User: The target is a PTS EIIA type-2 domain-containing protein from a Deltaproteobacteria bacterium: MRSSLPKNRGTLFQDLETRLNAHLNTNAPLAALLEEREQLASTAVGQGMAIPHPQTSGMLGLSDSVVAIGLPETPVEFEATDGQLVIAVFVLLSADATHHLQLLAQLTRLLRNLELTGFLHTQPTPDALLNAFRKKLDSAAL

The starting design is a 63-residue minibinder: MARLRIPTPDGRAEFEITAFDDPRRPYYVFMSLGASGLSPEESAAYMVLFIREFLLERRRRRQ

Backbone model:
Amino acid sequence: MRSSLPKNRGTLFQDLETRLNAHLNTNAPLAALLEEREQLASTAVGQGMAIPHPQTSGMLGLSDSVVAIGLPETPVEFEATDGQLVIAVFVLLSADATHHLQLLAQLTRLLRNLELTGFLHTQPTPDALLNAFRKKLDSAAL
Amino acid sequence: MARLRIPTPDGRAEFEITAFDDPRRPYYVFMSLGASGLSPEESAAYMVLFIREFLLERRRRRQ
Repeated sequence: MRSSLPKNRGTLFQDLETRLNAHLNTNAPLAALLEEREQLASTAVGQGMAIPHPQTSGMLGLSDSVVAIGLPETPVEFEATDGQLVIAVFVLLSADATHHLQLLAQLTRLLRNLELTGFLHTQPTPDALLNAFRKKLDSAAL
Repeated sequence: MARLRIPTPDGRAEFEITAFDDPRRPYYVFMSLGASGLSPEESAAYMVLFIREFLLERRRRRQ
């Protein structure tokens, strides 16, 4: 398979690798793992959303699953079946295969909801996203 | 970098949310759920519910 990756996706995965490795104090080749998985079949779920993830769960040695929400500066090509560029990625780094299957299935169903994608198409900053989390938590019972 | 820890109401788990506030490259918010005693299905449900409730701006009205 000849690779013809957009520069923006490669940069996105490299930025994620740098930040995640620093945050988790790890040295994982995350960008390569994510790209290798994308080459098998796009993780785009439509409506400008994608769920990048490594092919094999648990390789990162995480005790807890992590979702990294990335908001690229410009829309990124993920070869989505609906033809849309991706404006938000939900990188799924699961602790094991069972957590992976559950989270992937449920997250995919959520991201096909148009109301959620409407907010993300405003391209919120990480601070705006974090403040939305705080505000919802203060007013909601979980 | 801002970090926020949010326990679930039942106390069985704790979200850790980290946002990177670098003005040049503010692309990522990391979210993990420290799950003690939760099944994989419960952990996924909490994570997805949290994402839904906090990213769905128009969820405020009563029905």

Where does it sit?

Expert: The binder's third strand pairs with the target's strand at V67 and I69, while its helix lies along target L103, L107 and L110. Its first two strands cover target L130 and F133. These structures, like every binding outcome here, are computed predictions rather than measurements. Each variant is compared with the template, the best design so far. Replaced residues are always the binder's, and their contact partners the target's.

User: Strand residue P7 and helix residue R58 have no steady partners. Does P7R/R58L gain or lose predicted affinity?

Expert: It gains a great deal in the prediction and becomes the template. R7 still has no steady partner, but L58 settles against target F119, P124, P126 and L129. Leucine probably suits this nonpolar patch better than a charged arginine, although removing proline from a strand could also help.

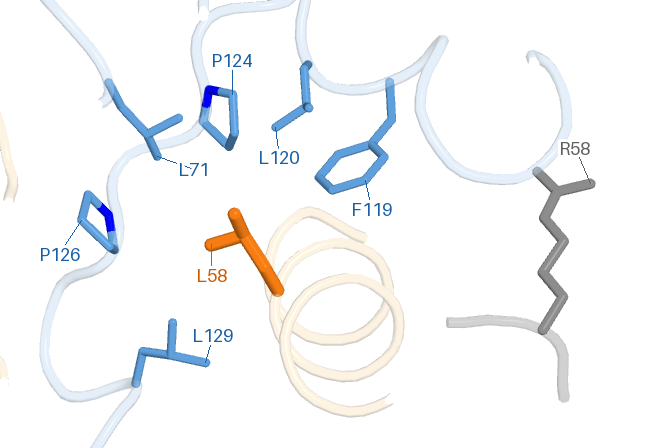
R58L near target F119, P124, P126 and L129, with the old binder overlaid on the new pose, the old side chain gray, the new orange and target residues blue. Only one of the repeated predictions is pictured each time, with dashes for its possible hydrogen bonds; a bond that most other predictions lack is treated as absent in the text.

User: In the strands, I17 touches target L130 and F133, and V29 pairs with I69. Helix residue R61 hydrogen-bonds to the D127 backbone and touches A128, L129 and A132. Does I17M/V29S/R61Q push predicted affinity up or down?

Expert: Neither direction, it seems. M17 keeps F133, S29 trades its pairing for a hydrogen bond to target H23, and Q61 keeps the D127 bond with fewer neighbors. Gains and losses may cancel.

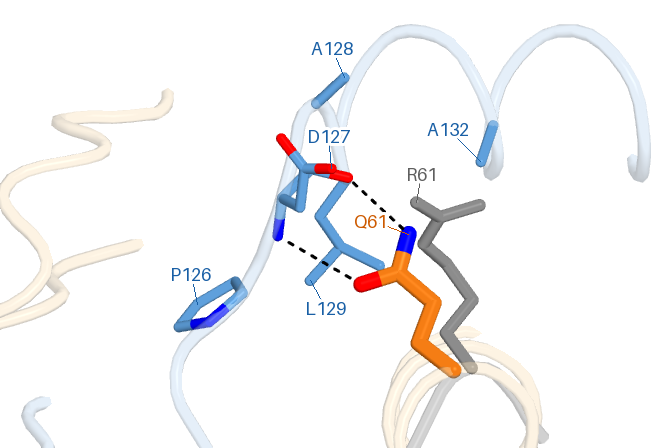
R61Q beside target D127, A128, L129 and A132.

User: Strand residue F30 lies against target R19, L20, H23 and A68, and helix residue E57 against L129 and F133. Does F30Y/E57R outperform the template?

Expert: No, it is predicted to underperform. Y30 loses H23, and R57 moves to L137. The added hydroxyl may fit poorly, or arginine may be unwelcome near target K136.

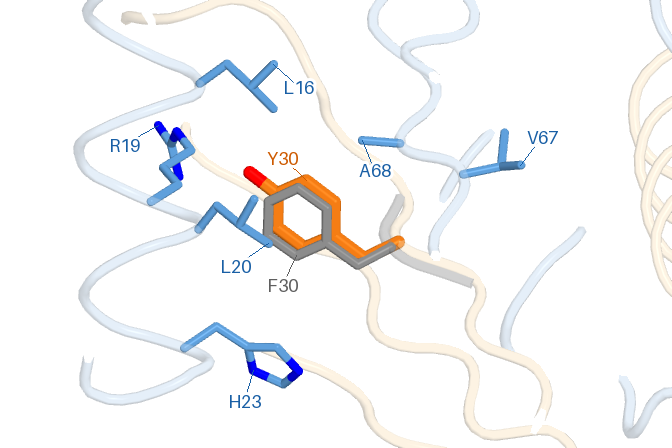
F30Y among target R19, L20, H23 and A68.

User: In the third strand, Y27 pairs with target L71 and touches P126, while M31 pairs with V67. The backbone of helix residue A45 bonds to Q106. Say whether Y27L/M31Q/A45H raises predicted binding.

Expert: It does, by a large predicted margin, and this is the new template. L27 now touches target R19, Q31 touches V66, and H45 keeps the backbone bond. The strand pairing shifts by one residue, so binder P26, Y28, F30 and S32 pair with target L71, I69, V67 and S65. That register may fit better, but no replacement can be credited alone.

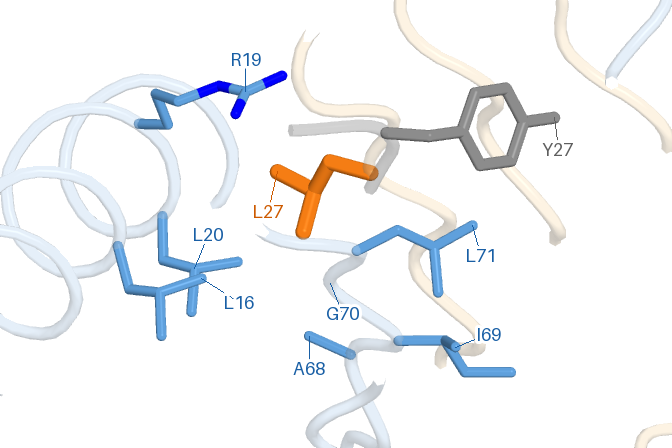
Y27L near target R19, I69 and L71.

User: Loop residue D21 grazes target P126, and helix residue E53 forms a salt bridge with K136. Is D21W/E53Y a gain-of-affinity change?

Expert: No, predicted affinity is about unchanged. W21 reaches target T125 and P126, and Y53 lies along K136, L137 and A140. Aromatic contact may make up for the lost charge pair.

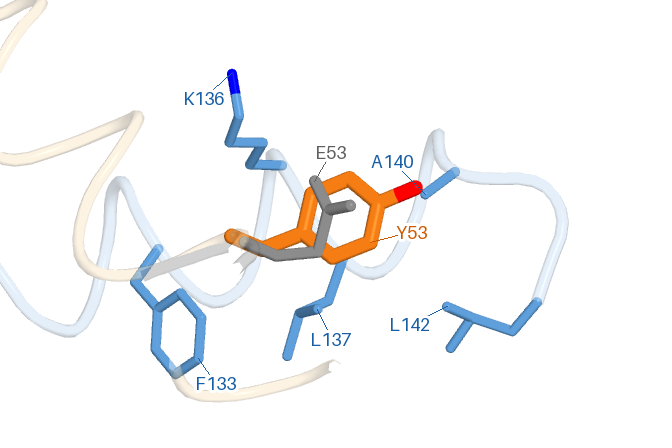
E53Y beside target K136, L137 and A140.

User: Strand residue V29 touches target H23. On the helix, R52 touches L110 and E57 touches A132. Does V29Q/R52W/E57L lose or gain?

Expert: Neither, by the prediction. Q29 switches to target V66, W52 stays on L110, and L57 adds F133. Extra hydrophobic bulk on the helix brings no evident net benefit.

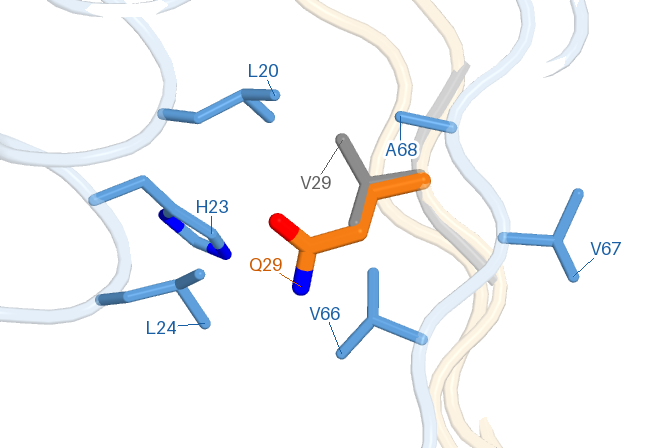
V29Q near target H23 and V66.

User: Along the helix, R52 touches target L110, F54 rests on L129 and F133, and R59 bonds to the E115 backbone. Which way does R52Y/F54N/R59K push things?

Expert: Predicted affinity goes down. Y52 keeps L110 and K59 forms a salt bridge with E115, but N54 hardly reaches L129 or F133. Leaving that hydrophobic surface to a small polar residue is the likeliest cost.

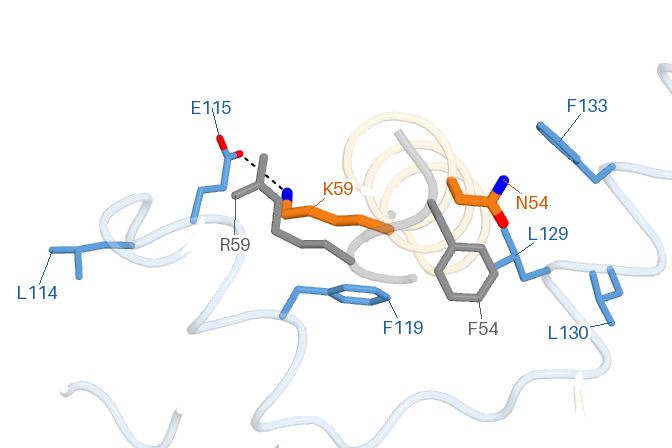
R59K and F54N with target E115, F119, L129 and F133.

User: Strand residue T18 hydrogen-bonds to target H23, and Q31 touches V66. Does T18P/Q31M do better than the template?

Expert: No, it is predicted to do far worse. P18 touches H23 without the hydrogen bond, and M31 pairs with target V67 again, suggesting a slip toward the earlier register. Proline also lacks the backbone NH used in sheet pairing, so either replacement could be responsible.

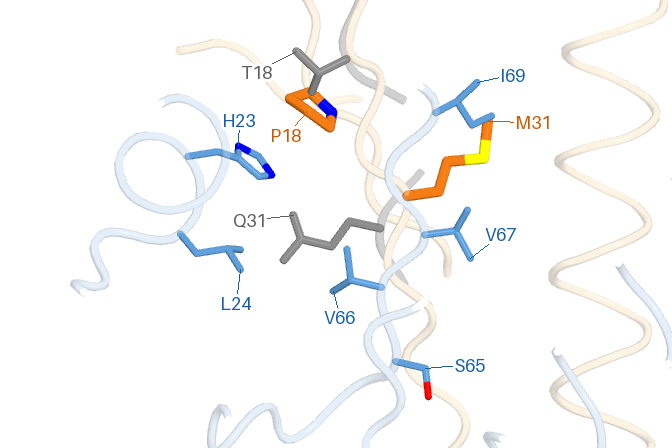
Q31M and T18P with target H23, V66, V67 and I69.

User: Strand residue L4 touches target L130, F133 and R134, loop residue P26 pairs with L71, and helix residue A44 meets Q102 and L103. Does L4F/P26V/A44K raise binding?

Expert: It doesn't; it lowers predicted binding. F4 adds target L137, V26 adds P126, and K44 exchanges Q102 for H99. Binder A2 loses its partners, but the contacts offer no clear explanation.

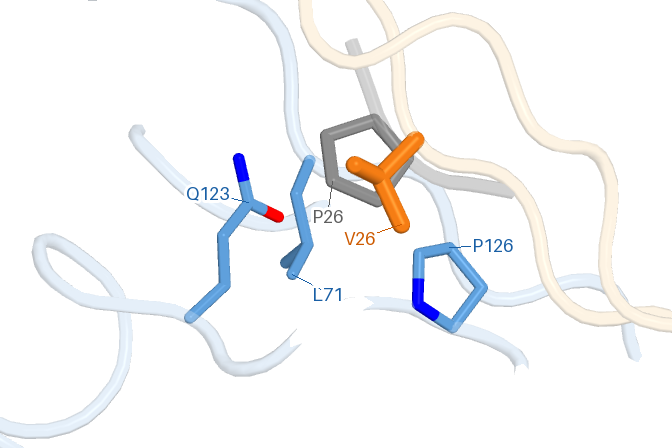
P26V beside target L71, Q123 and P126.

User: L4 has those same partners, and strand residue A19 touches target P126 and L130. Is L4A/A19D a gain?

Expert: No, modelled affinity holds about level. Both new residues keep only L130, while binder D22 gains a salt bridge with target R19. A large side chain at position 4 appears dispensable here.

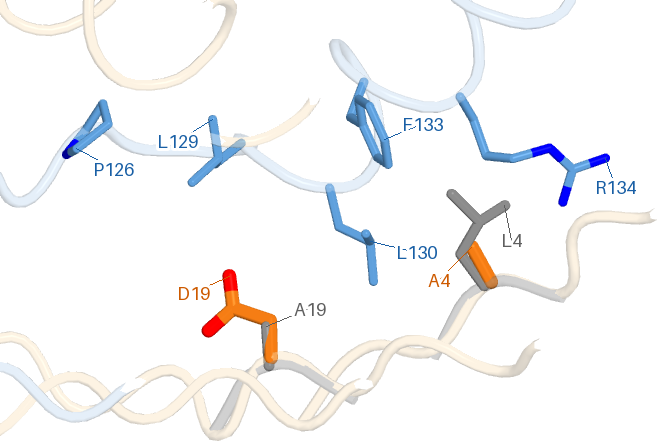
L4A and A19D near target P126, L130, F133 and R134.

User: Next is L4I/E41R/H45A. L4 again covers target L130, F133 and R134. Helix residue E41 touches Q102, and both it and H45 bond through their backbones to Q106. Gain or loss?

Expert: Neither is predicted. All of these contacts survive, plausibly because isoleucine resembles leucine and backbone bonds need no particular side chain. The histidine introduced earlier looks unnecessary.

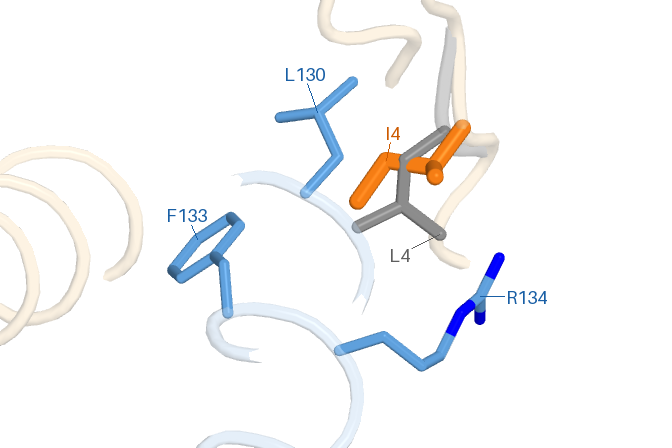
L4I against target L130, F133 and R134.

User: On the helix, E41 meets target Q102 and Q106, A44 meets Q102 and L103, and E53 bridges to K136. Does E41L/A44T/E53Y move affinity up or down?

Expert: Neither way in the model. L41 largely lets go, T44 adds target H99 and a hydrogen bond to Q106, and Y53 spreads over K136, L137, A140 and L142. Once more, the salt bridge seems replaceable.

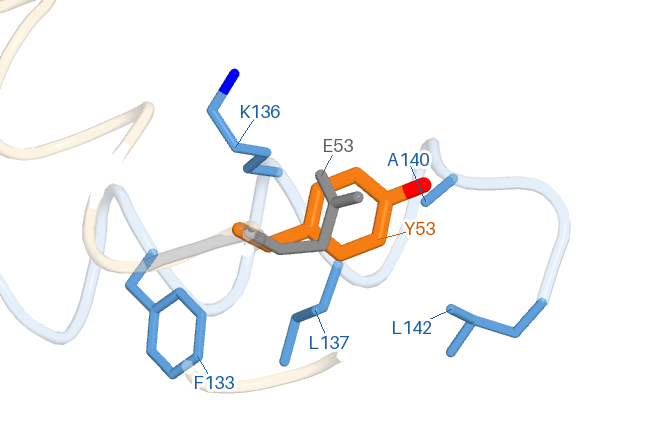
E53Y with target K136, L137, A140 and L142.

User: In the strands, A19 touches target P126 and L130, and V29 touches H23. Does A19T/V29I outperform the template?

Expert: No, they are expected to perform alike. T19 has no steady partner, while I29 adds target L20. Both positions appear forgiving.

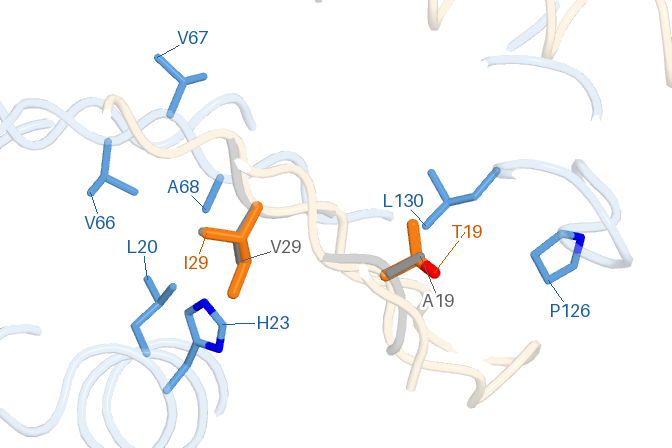
V29I and A19T with target L20, H23, P126 and L130.

User: Strand residue A2 touches target P126, D127 and L130. On the helix, M47 touches L103, and R61 touches P124 and A132. Say whether A2Y/M47R/R61A raises binding.

Expert: It doesn't; predicted binding falls. Y2 keeps only L130, and A61 merely brushes L129. R47 gains a salt bridge with target D64 and a bond to the S65 backbone, but binder S32 loses its pairing with S65. Disturbed pairing, a charge beside V67 and L103, or the shortened residue 61 could each contribute.

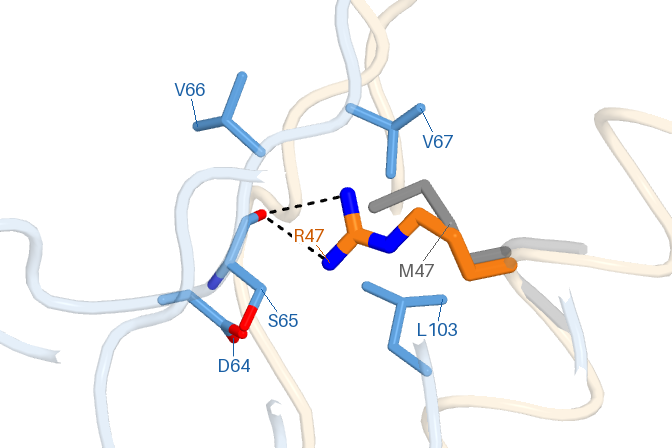
M47R among target D64, S65, V67 and L103.

User: A2 starts with those same partners. Strand residue F30 pairs with target V67 and touches I69, and helix residue L56 touches L114. Does A2R/F30K/L56K improve affinity?

Expert: No, it sharply reduces predicted affinity, even though R2 forms a salt bridge with target D127. K30 keeps the pairing but lies against I69 and F133, and K56 loses L114. Burying lysine among nonpolar side chains is probably costly.

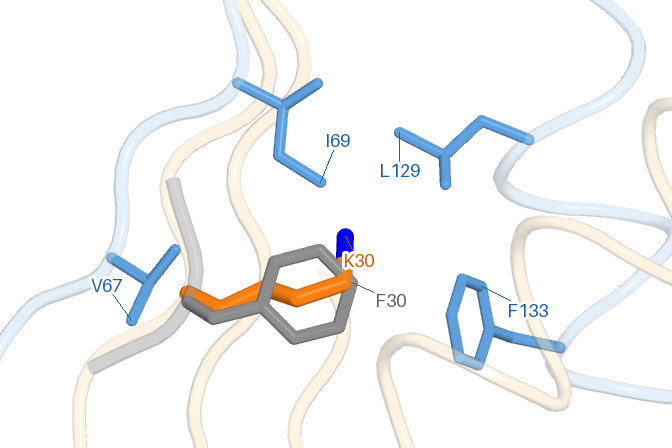
F30K beside target V67, I69 and F133.

User: Besides A2 on target P126, D127 and L130, loop residue R24 touches E73, and helix residue R62 skims G118, F119, L120 and T122. Does A2K/R24L/R62M lose or gain?

Expert: The prediction shows neither. K2 only grazes L130, L24 keeps E73, and M62 settles on F119 and P124. Losing A2's contacts is thus compatible with a level result, making it a weak explanation for earlier declines.

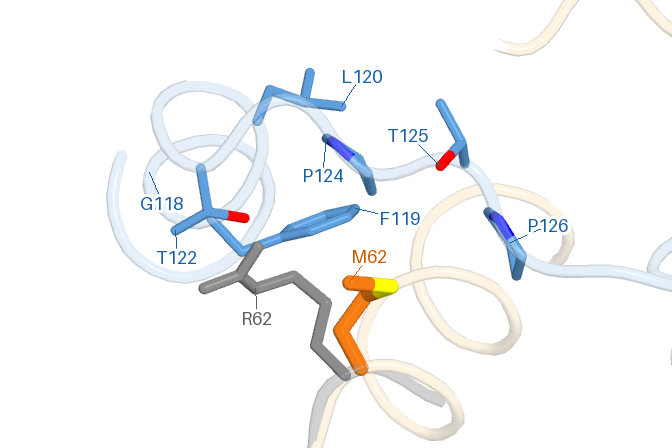
R62M near target F119, T122 and P124.

User: In the loop, D22 is just within reach of target R19, and P26 pairs with L71. Helix residue R52 touches L110. Is D22Y/P26I/R52Q up or down?

Expert: Far down, as predicted by the model. Y22 lies on R19, I26 keeps the pairing and adds P126, and Q52 keeps L110, while binder R25 loses its backbone bond to R19. Both variants replacing P26 decline, so its rigidity may organize this loop, though neither isolates it.

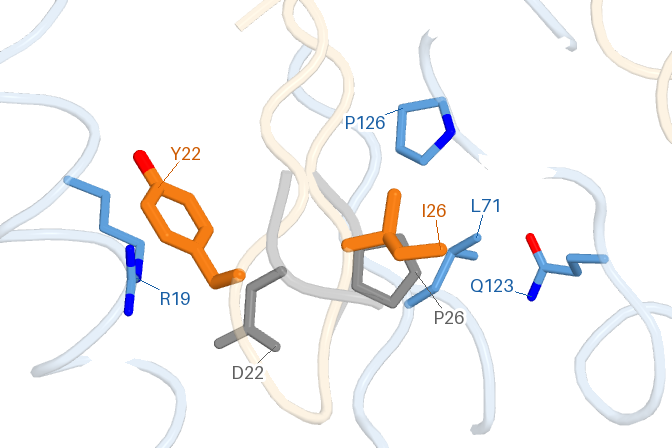
P26I and D22Y with target R19, L71 and P126.

User: On the helix, E41 meets target Q102 and Q106, and V48 sits against Q106, L107 and L110. Does E41R/V48I beat the template?

Expert: No, predicted binding is similar. R41 keeps the same contacts, and I48 adds target L103. The groove seems to accept an extra carbon without rewarding it.

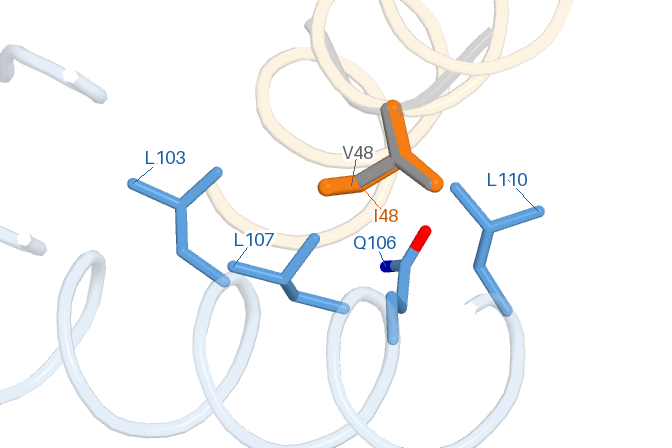
V48I against target L103, Q106, L107 and L110.

User: Helix residue F54 rests on target L129 and F133, and L56 on L114. Does F54I/L56T raise binding?

Expert: It doesn't; computed binding drops. I54 keeps both partners, but T56 leaves L114 and only grazes K136. Isoleucine may fill the space less well than phenylalanine, and threonine covers less than leucine. Both are also beta-branched, which helices tend to disfavor.

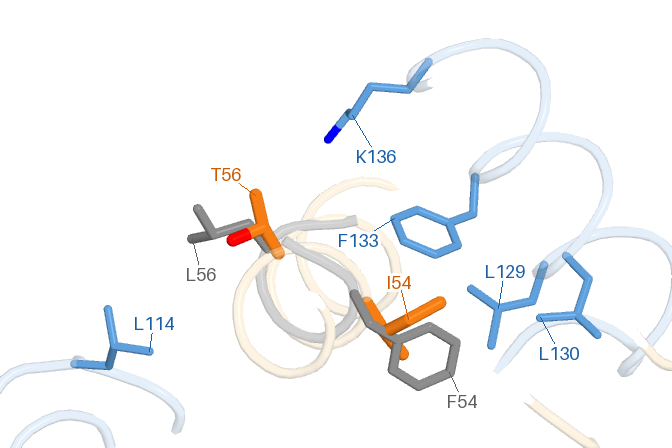
F54I and L56T with target L114, L129, F133 and K136.

User: Which design is best overall, and what does this target want?

Expert: The best carries P7R/Y27L/M31Q/A45H/R58L and is predicted to bind far better than the start, with a confidently modelled interface: MARLRIRTPDGRAEFEITAFDDPRRPLYVFQSLGASGLSPEESAHYMVLFIREFLLELRRRRQ

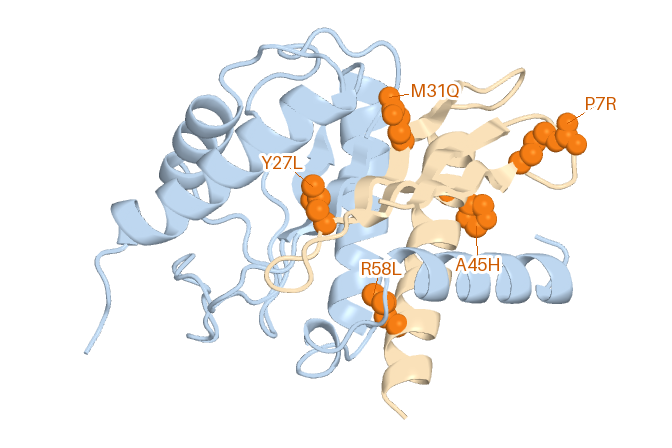
The whole final complex, with the target pale blue, the binder pale orange and the side chains that differ from the start as orange spheres.

The predictions favor a paired strand beside a hydrophobic helix face. Binder positions 26, 28, 30 and 32 supply backbone bonds to target L71 through S65, with proline favored at 26, phenylalanine at 30, and L27 and Q31 accompanying this register. On the helix, they favor leucine at 58 near target L120 and L129, phenylalanine at 54 against L129 and F133, leucine at 56 against L114, and valine or isoleucine at 48 against L107 and L110.

Binder positions 19, 29, 41, 45 and 53 tolerate varied side chains. The predictions discourage charges at 30 and 47, smaller or polar residues at 54 and 56, and proline at strand position 18, though each of these preferences is inferred from combined replacements. New salt bridges do not appear to make up for disturbed pairing or lost hydrophobic cover.